Designing a minibinder against a minor tail protein

The target is a minor tail protein, or possibly one domain of it: MSELAASLERIVTALEAAGVSATTDARNLNPPCAWVTVADVTTPTLCGGYQVRAAVCLIAGDFGSGQSLGALGELLDKAAEVVTFDEPVKPMTVTPPGVGVALPALVITTTT

The starting design is a 68-residue minibinder: SPVLVSIRPPVLPVEGSVELAEKALAFAEEYLRDPSLTSRTVEVDGHRYRLEPRQEGDRLTIDIYRVN

Modelled complex:
């Protein structure tokens, strides 16, 4: 497992411990869940020792429009227990490949 | 020299972001050896991305944009 992949897996493990189903692989998305990806990487020497900033995308299940904000709020509350919020949380829409519909989401930026 | 690799919009999060970041880090290494290099296009998970080097003082940034 690469250093970058290991950094993301630590976030996945933390989210799972807080009760948020999480994955780094979009094909495994089963909302409600978190999708954890790389946003950027800083390295002083290119010899390893990477600082990884992750994009944690909290995705609501398909419950109809009236319940999606509550589901996202619950995911956000749980995520806040285990990840830092380095930037303001950003809303977006995600269409997971296995789901086939656009779902509401919130993106957290956090450093590992 | 410090190096930053940054996946820029149009979409966050990005599928295959680990592999994409690793390709960008490899390009950063090449660029430090040969600063005459310009942008490069790479492919990850069937999507194409442009890697754009940007030198700001002693910091090298590789910006990554999806190409359509």
């Amino acid at each position: 497992m690469s250093e970058l992949a290991a950094s993301l897996e630590r976030i996945v493990t933390a989210l799972e411990a807080a009760g948020v189903s999480a994955t780094t692989d979009a094909r495994n998305l089963n909302p409600p869940c978190a999708w954890v990806t790389v946003a950027d990487v800083t390295t002083p020497t290119l010899c390893g020792g990477y600082q990884v900033r992750a994009a944690v995308c909290l995705i609501a299940g398909d419950f109809g429009s009236g319940q999606s904000l509550g589901a996202l709020g619950e995911l956000l509350d749980k995520a806040a227990e285990v990840v830092t919020f380095d930037e303001p949380v950003k809303p977006m829409t995600v269409t997971p490949p296995g789901v086939g519909v656009a779902l509401p989401a919130l993106v957290i930026t956090t450093t590992t | 020299s410090p190096v930053l690799v940054s996946i820029r919009p149009p979409v966050l999060p990005v599928e295959g972001s680990v592999e994409l970041a690793e390709k960008a880090l490899a390009f950063a290494e090449e660029y430090l050896r040969d600063p005459s290099l310009t942008s490069r296009t790479v492919e990850v998970d069937g999507h194409r991305y442009r890697l754009e080097p940007r030198q700001e003082g002693d910091r090298l940034t590789i910006d990554i944009y999806r190409v359509n």

The binder's first strand lies along a target strand, with binder V3, V5 and I7 making backbone hydrogen bonds to target T43, V41 and A39. In the following loop, binder P13 rests on target W35, T37, C57 and M92. The binder's helix runs from target V38, past the target's N-terminal helix, to target L46 and Y50.

All structures and effects on binding here are computational predictions, not measurements. Each round mutates the best design so far, called the reference. Mutations always name binder residues.

1. Problem: Binder V3 and I7 pair with target T43 and A39, V14 grazes target W35 and T37, and S17 hydrogen-bonds to the target V38 backbone. What is the expected outcome of V3A+I7Q+V14A+S17A? Solution: Binding is likely much impaired. The binder shifts, and its A3 and Q7 lose steady contact. Binder A14 meets target W35 and A17 still touches target V38, but binder P13 leaves most of its patch. Losing strand pairing and the serine's hydrogen bond probably loosens the fit.

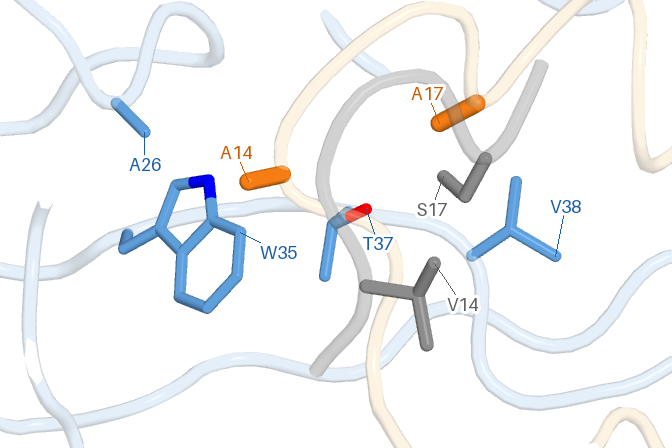
S17A and V14A near target W35, T37 and V38, with old side chains in gray, new ones in orange and target residues in blue. The close-ups each come from a single predicted structure, whose polar contacts are dashed; the description keeps to bonds found in a majority of the models.

2. Problem: Binder L4 leans on target D40, and P13 covers the patch around target W35. Would L4K+P13V help or hurt? Solution: It is predicted to hurt badly. No reliable placement emerges. Proline's ring may both stiffen the loop and fit this largely nonpolar patch, though the lysine could also be responsible.

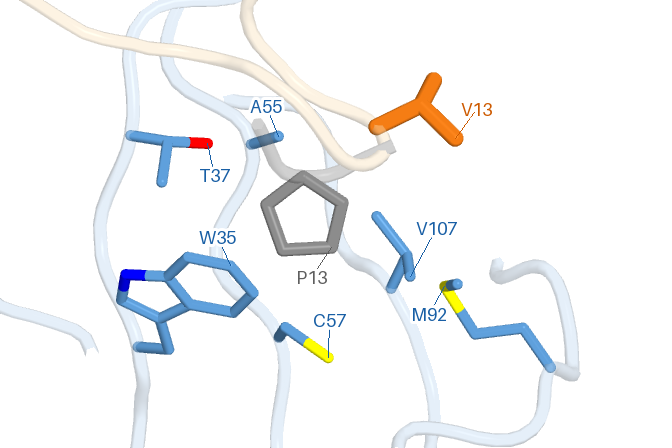
P13V overlaid on the reference pose, near target W35, T37, C57 and M92.

3. Problem: Binder E15 touches target A26 near the like-charged D25, A21 brushes target L4, V38 and V41, E29 lies on target L46, and L37 has no lasting contact. Would E15P+A21I+E29R+L37R outcompete the reference? Solution: No, it is predicted to lose heavily. In a shifted pose, binder P15 meets target R27, I21 presses on target L4 and V38, and neither arginine finds a partner. Binder P13 loses most of its patch. The bulkier I21 may push the binder aside, but its effect is not isolated.

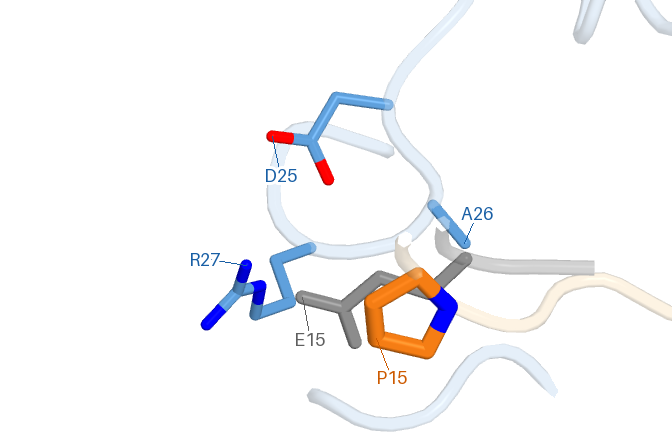
E15P near target D25, A26 and R27, with the old binder overlaid on the new pose.

4. Problem: Binder V3 contacts target T43 and L46, P13 occupies its patch, L32 skims target L46, and R59 has no regular partner. How does V3I+P13Y+L32V+R59L affect affinity? Solution: Predicted affinity falls sharply, and the binder cannot be placed with confidence. With valine and now tyrosine at position 13 in losing variants, proline's shape may matter more than nonpolar bulk, although neither change comes alone.

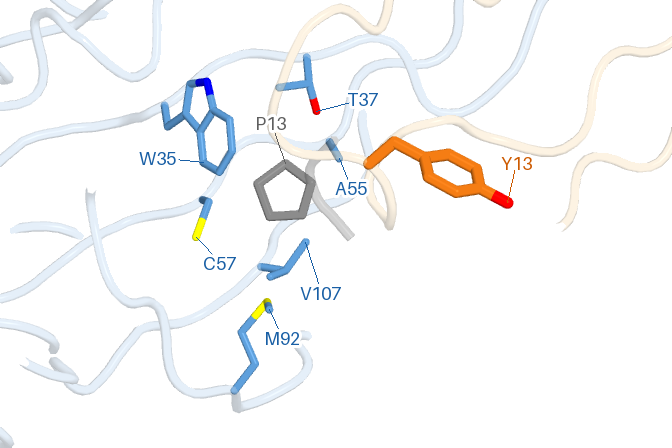
P13Y overlaid on the reference pose, near target W35, C57, M92 and V107.

5. Problem: Binder E29 lies against target L46, while D45 makes no steady contact. Does E29R+D45E disrupt association? Solution: No, association is predicted to improve. Binder R29 keeps the contact with target L46 and hydrogen-bonds to its backbone and to target Y50. Binder A28 also settles on target L46, whereas E45 only grazes target R27. Arginine's reach and hydrogen-bond donors probably explain the gain, provided the pose allows these contacts, as it does not in round 3. Both mutations enter the reference.

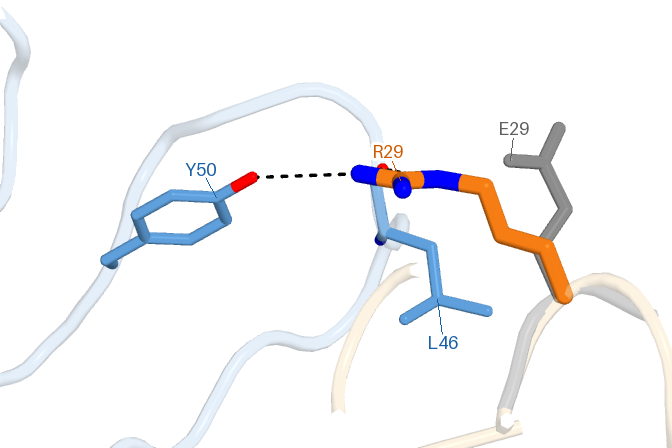
E29R beside target L46 and Y50.

6. Problem: Binder E15, still near target D25 and A26, now forms a salt bridge with target R27, and R29 bonds to target L46 and Y50. What outcome is expected for E15M+R29K? Solution: Binding is likely far weaker, with no dependable pose. Lysine keeps the charge but may not bridge both partners as arginine's broad tip does. Methionine also gives up the salt bridge, so the causes cannot be separated.

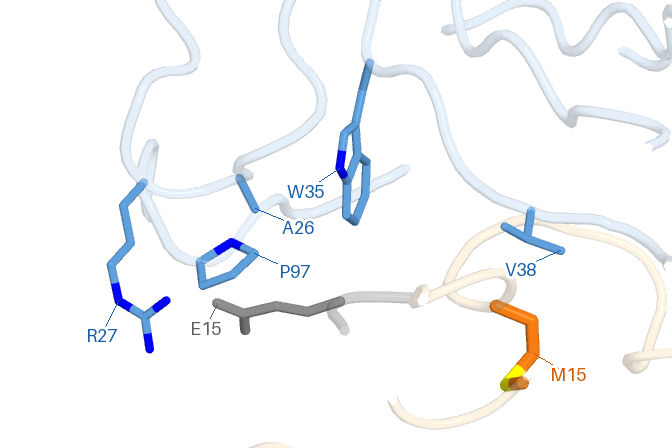
E15M overlaid on the reference pose, near target A26, R27 and W35.

7. Problem: Binder V3, A28 and R29 all touch target L46, and P13 sits by target W35. Would V3Q+P13A+A28V+R29Q help or hurt? Solution: It should hurt considerably, by prediction. Binder Q3 and A13 make only glancing contact, and V28 and Q29 nothing steady. The strand slides, pairing binder I7 with target V41 instead of A39. Loosening the hold at both target L46 and W35 probably accounts for the loss.

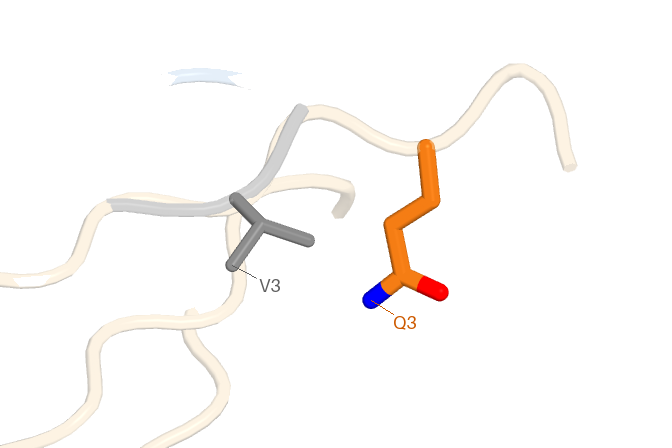
V3Q with the old binder overlaid on the new pose and no target residue near enough to draw.

8. Problem: Binder V3 contacts target T43 and L46, while S17 nestles against target T37 and V38 and bonds to the V38 backbone. Would V3A+S17K outcompete the reference? Solution: No, it is expected to lose by a wide margin. No trustworthy complex emerges. Alanine offers target L46 less surface, and lysine may be too long for the serine's site. Round 1 also changes both positions, so their effects remain entangled.

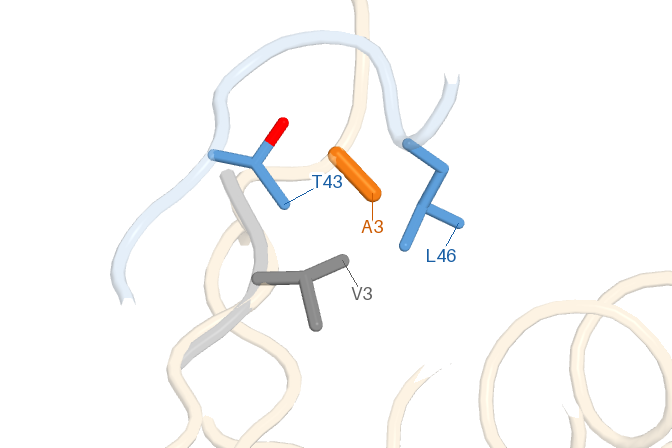
V3A overlaid on the reference pose, beside target T43 and L46.

9. Problem: Binder L4 rests on target D40, and binder V18 on target L4 and L8. What does L4E+V18I do to affinity? Solution: Computed affinity drops steeply. Binder E4 moves to target T42, and I18 meets target A5, L8 and T24. The bond from binder I7 to target A39 disappears, as do the contacts of binder L12 and A28. Glutamate may be repelled by target D40, or the larger isoleucine may displace the helix.

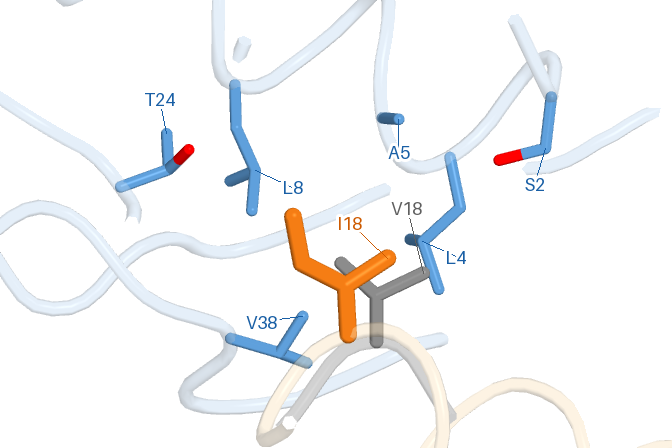
V18I among target L4, A5, L8 and T24.

10. Problem: Binder L4 touches target D40, S6 brushes target A39 and D40, E22 hydrogen-bonds to target S2, and L25 lies on target Y50. Does L4I+S6Y+E22T+L25M disrupt association? Solution: Yes, severe disruption is predicted. The binder shifts, with its Y6 on target D40 and M25 on target V41 and Y50, while I4 and T22 hardly engage. The new contacts apparently cannot replace the lost hydrogen bonds to target S2 and A39.

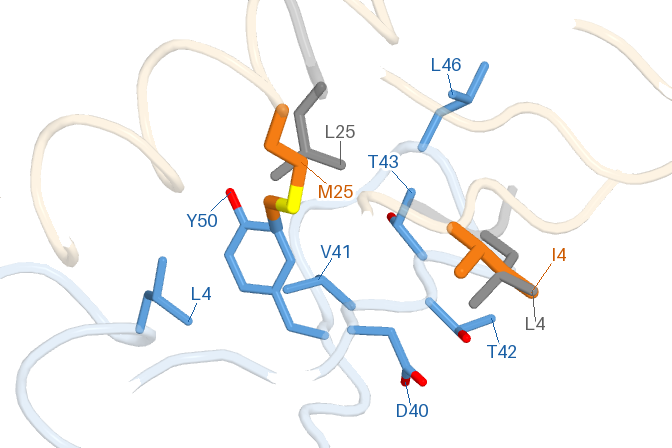
L25M and L4I near target D40, V41, T42 and Y50.

11. Problem: Binder S6 grazes target A39 and D40, P9 has no steady partner, L12 touches target A39, and E15 lies by target D25, A26 and R27. What is the expected outcome of S6T+P9I+L12P+E15P? Solution: Binding is likely improved. Binder I9 covers target V38 and A39 and makes a backbone hydrogen bond to A39, plausibly because isoleucine has the amide hydrogen that proline lacks. Binder P12 rests on target A39 and A55, P15 meets target W35, and T6 only skims the target strand. The pairing shifts by two residues: binder V5 replaces V3 opposite target T43, and binder L4 moves to target T42 and P44. No single mutation can take the credit, and E15P also appears in the losing round 3. All four are carried forward.

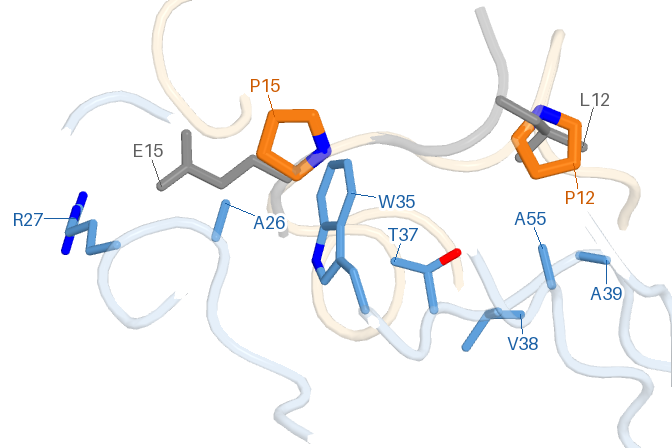
L12P and E15P near target R27, W35, A39 and A55.

12. Problem: Binder V5 pairs with target T43 and touches L46, while I9 pairs with target A39 and touches V38. Would V5M+I9Y help or hurt? Solution: It is predicted to hurt greatly. Binder M5 keeps its backbone bond but leaves target L46. Binder Y9 keeps its nonpolar contacts but loses the backbone bond, and P12 drifts toward target M92. Compact, branched side chains probably hold this strand in place better.

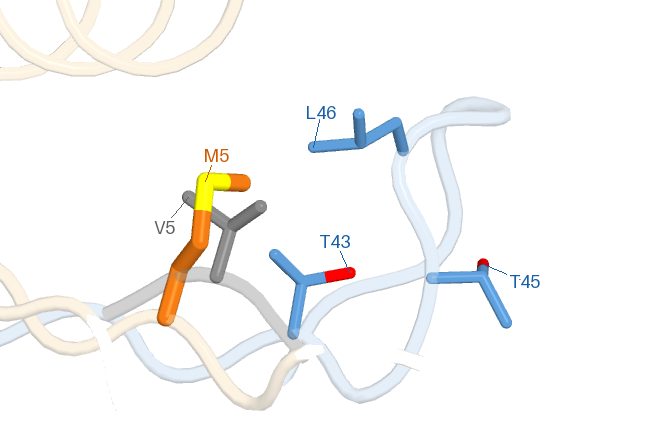
V5M beside target T43, T45 and L46.

13. Problem: Binder L4 lies on target T42 and P44, V14 brushes target W35 and T37, R29 grips target L46 and Y50, and E45 grazes target R27. Would L4G+V14A+R29Q+E45R outcompete the reference? Solution: No, the prediction puts it far behind. Binder G4 and A14 make only faint contact, Q29 disengages, and R45 approaches the like-charged target R27. Lost packing, lost hydrogen bonds and repulsion may all contribute.

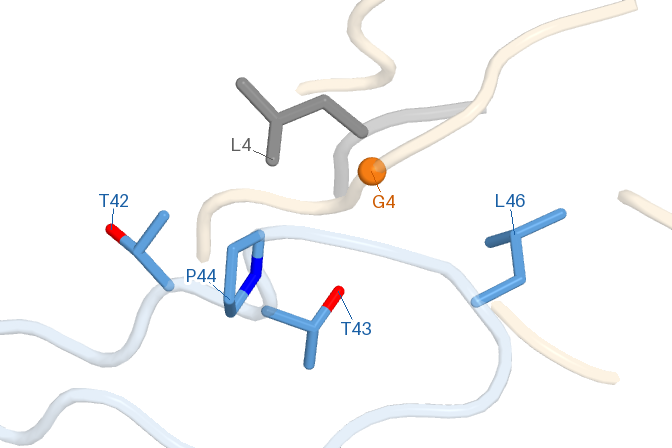
L4G near target T42, T43, P44 and L46.

14. Problem: Binder V5 contacts target T43 and L46, R8 skims target A39 and D40, V14 skims target W35 and T37, and P15 rests on that tryptophan. How does V5S+R8D+V14F+P15K affect affinity? Solution: Predicted affinity decreases greatly, and no convincing pose is found. Serine and lysine put polar groups at nonpolar contacts, and aspartate may repel target D40. Any of these, or the bulky phenylalanine, could be responsible.

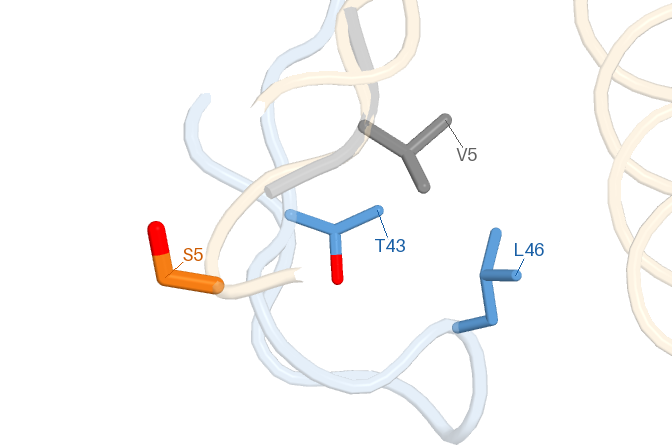
V5S overlaid on the reference pose, beside target T43 and L46.

15. Problem: Neither binder V11 nor T41 holds a steady target contact. Does V11E+T41E disrupt association? Solution: No, predicted association is about unchanged. Binder E11 forms a salt bridge with target K90 but also nears target E87, so attraction and repulsion may cancel. Binder E41 stays clear. Binder P12 trades target A39 and A55 for M92, and P13 leaves target C57, at little apparent cost. The reference stays.

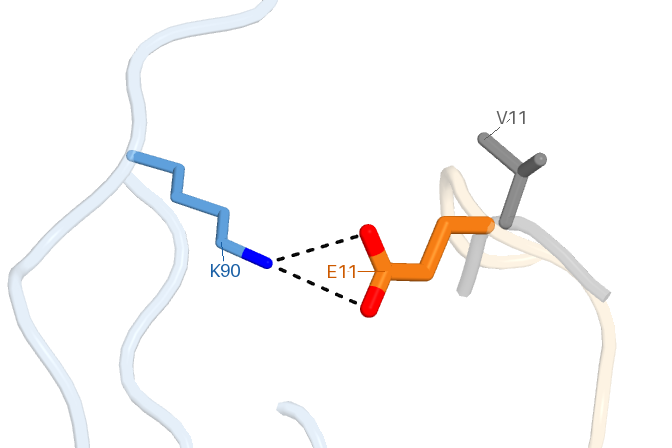
V11E beside target K90.

16. Problem: Binder P2 and V67 have no lasting contact with the target. What outcome is expected for P2N+V67L? Solution: Binding is likely comparable to the reference. Neither new residue engages the target, which probably explains the lack of effect. The mutations are not kept.

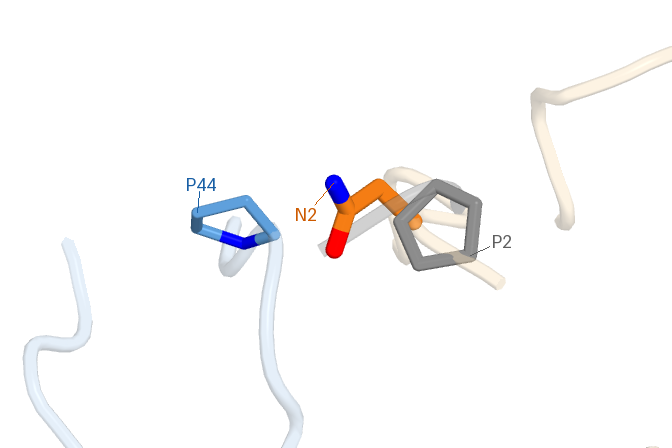
P2N near target P44.

17. Problem: Binder E22 hydrogen-bonds to target S2, and L25 lies against target Y50. Would E22M+L25G help or hurt? Solution: It is predicted to hurt severely, leaving the binder without a reliable placement. Methionine cannot reproduce glutamate's hydrogen bond, while glycine removes the packing surface and may destabilize the helix.

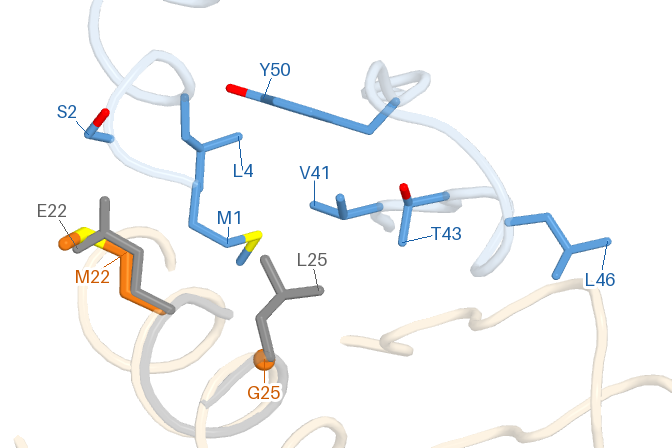
L25G and E22M near target S2, L4 and Y50.

The best design comes from round 11 and carries S6T+P9I+L12P+E15P+E29R+D45E. It is predicted to bind far better than the start, with a confidently modelled interface.

Its sequence is: SPVLVTIRIPVPPVPGSVELAEKALAFAREYLRDPSLTSRTVEVEGHRYRLEPRQEGDRLTIDIYRVN

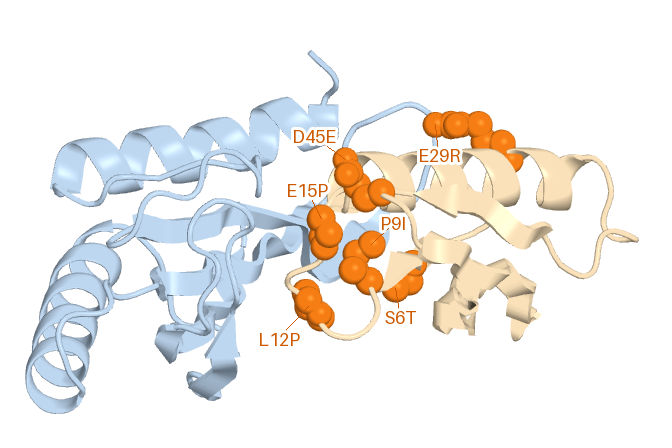
The final complex, with the target in pale blue, the binder in pale orange and side chains that differ from the start as orange spheres.

The predictions favor a binder strand that pairs with target T43, V41 and A39 through branched nonpolar residues, here binder V5, I7 and I9, with binder L4 covering target T42 and P44. In the following loop, they favor prolines at binder positions 12, 13 and 15, with P13 on the patch of target W35, T37, C57 and M92.

Along the binder's helix, they favor a small hydrogen-bonding S17 at target V38, a compact V18 against target A5 and L8, E22 reaching target S2, and L25 on target Y50. A small A28 fits against target L46, and R29 bridges that residue's backbone and target Y50.

The predictions disfavor variants that replace binder P13, swap R29 for lysine or glutamine, put glycine or polar groups at nonpolar contacts, or crowd the strand with aromatics. Because mutations always come in groups, each of these preferences is an inference. Binder positions 2, 11, 41 and 67 tolerate the changes tried, with no predicted gain.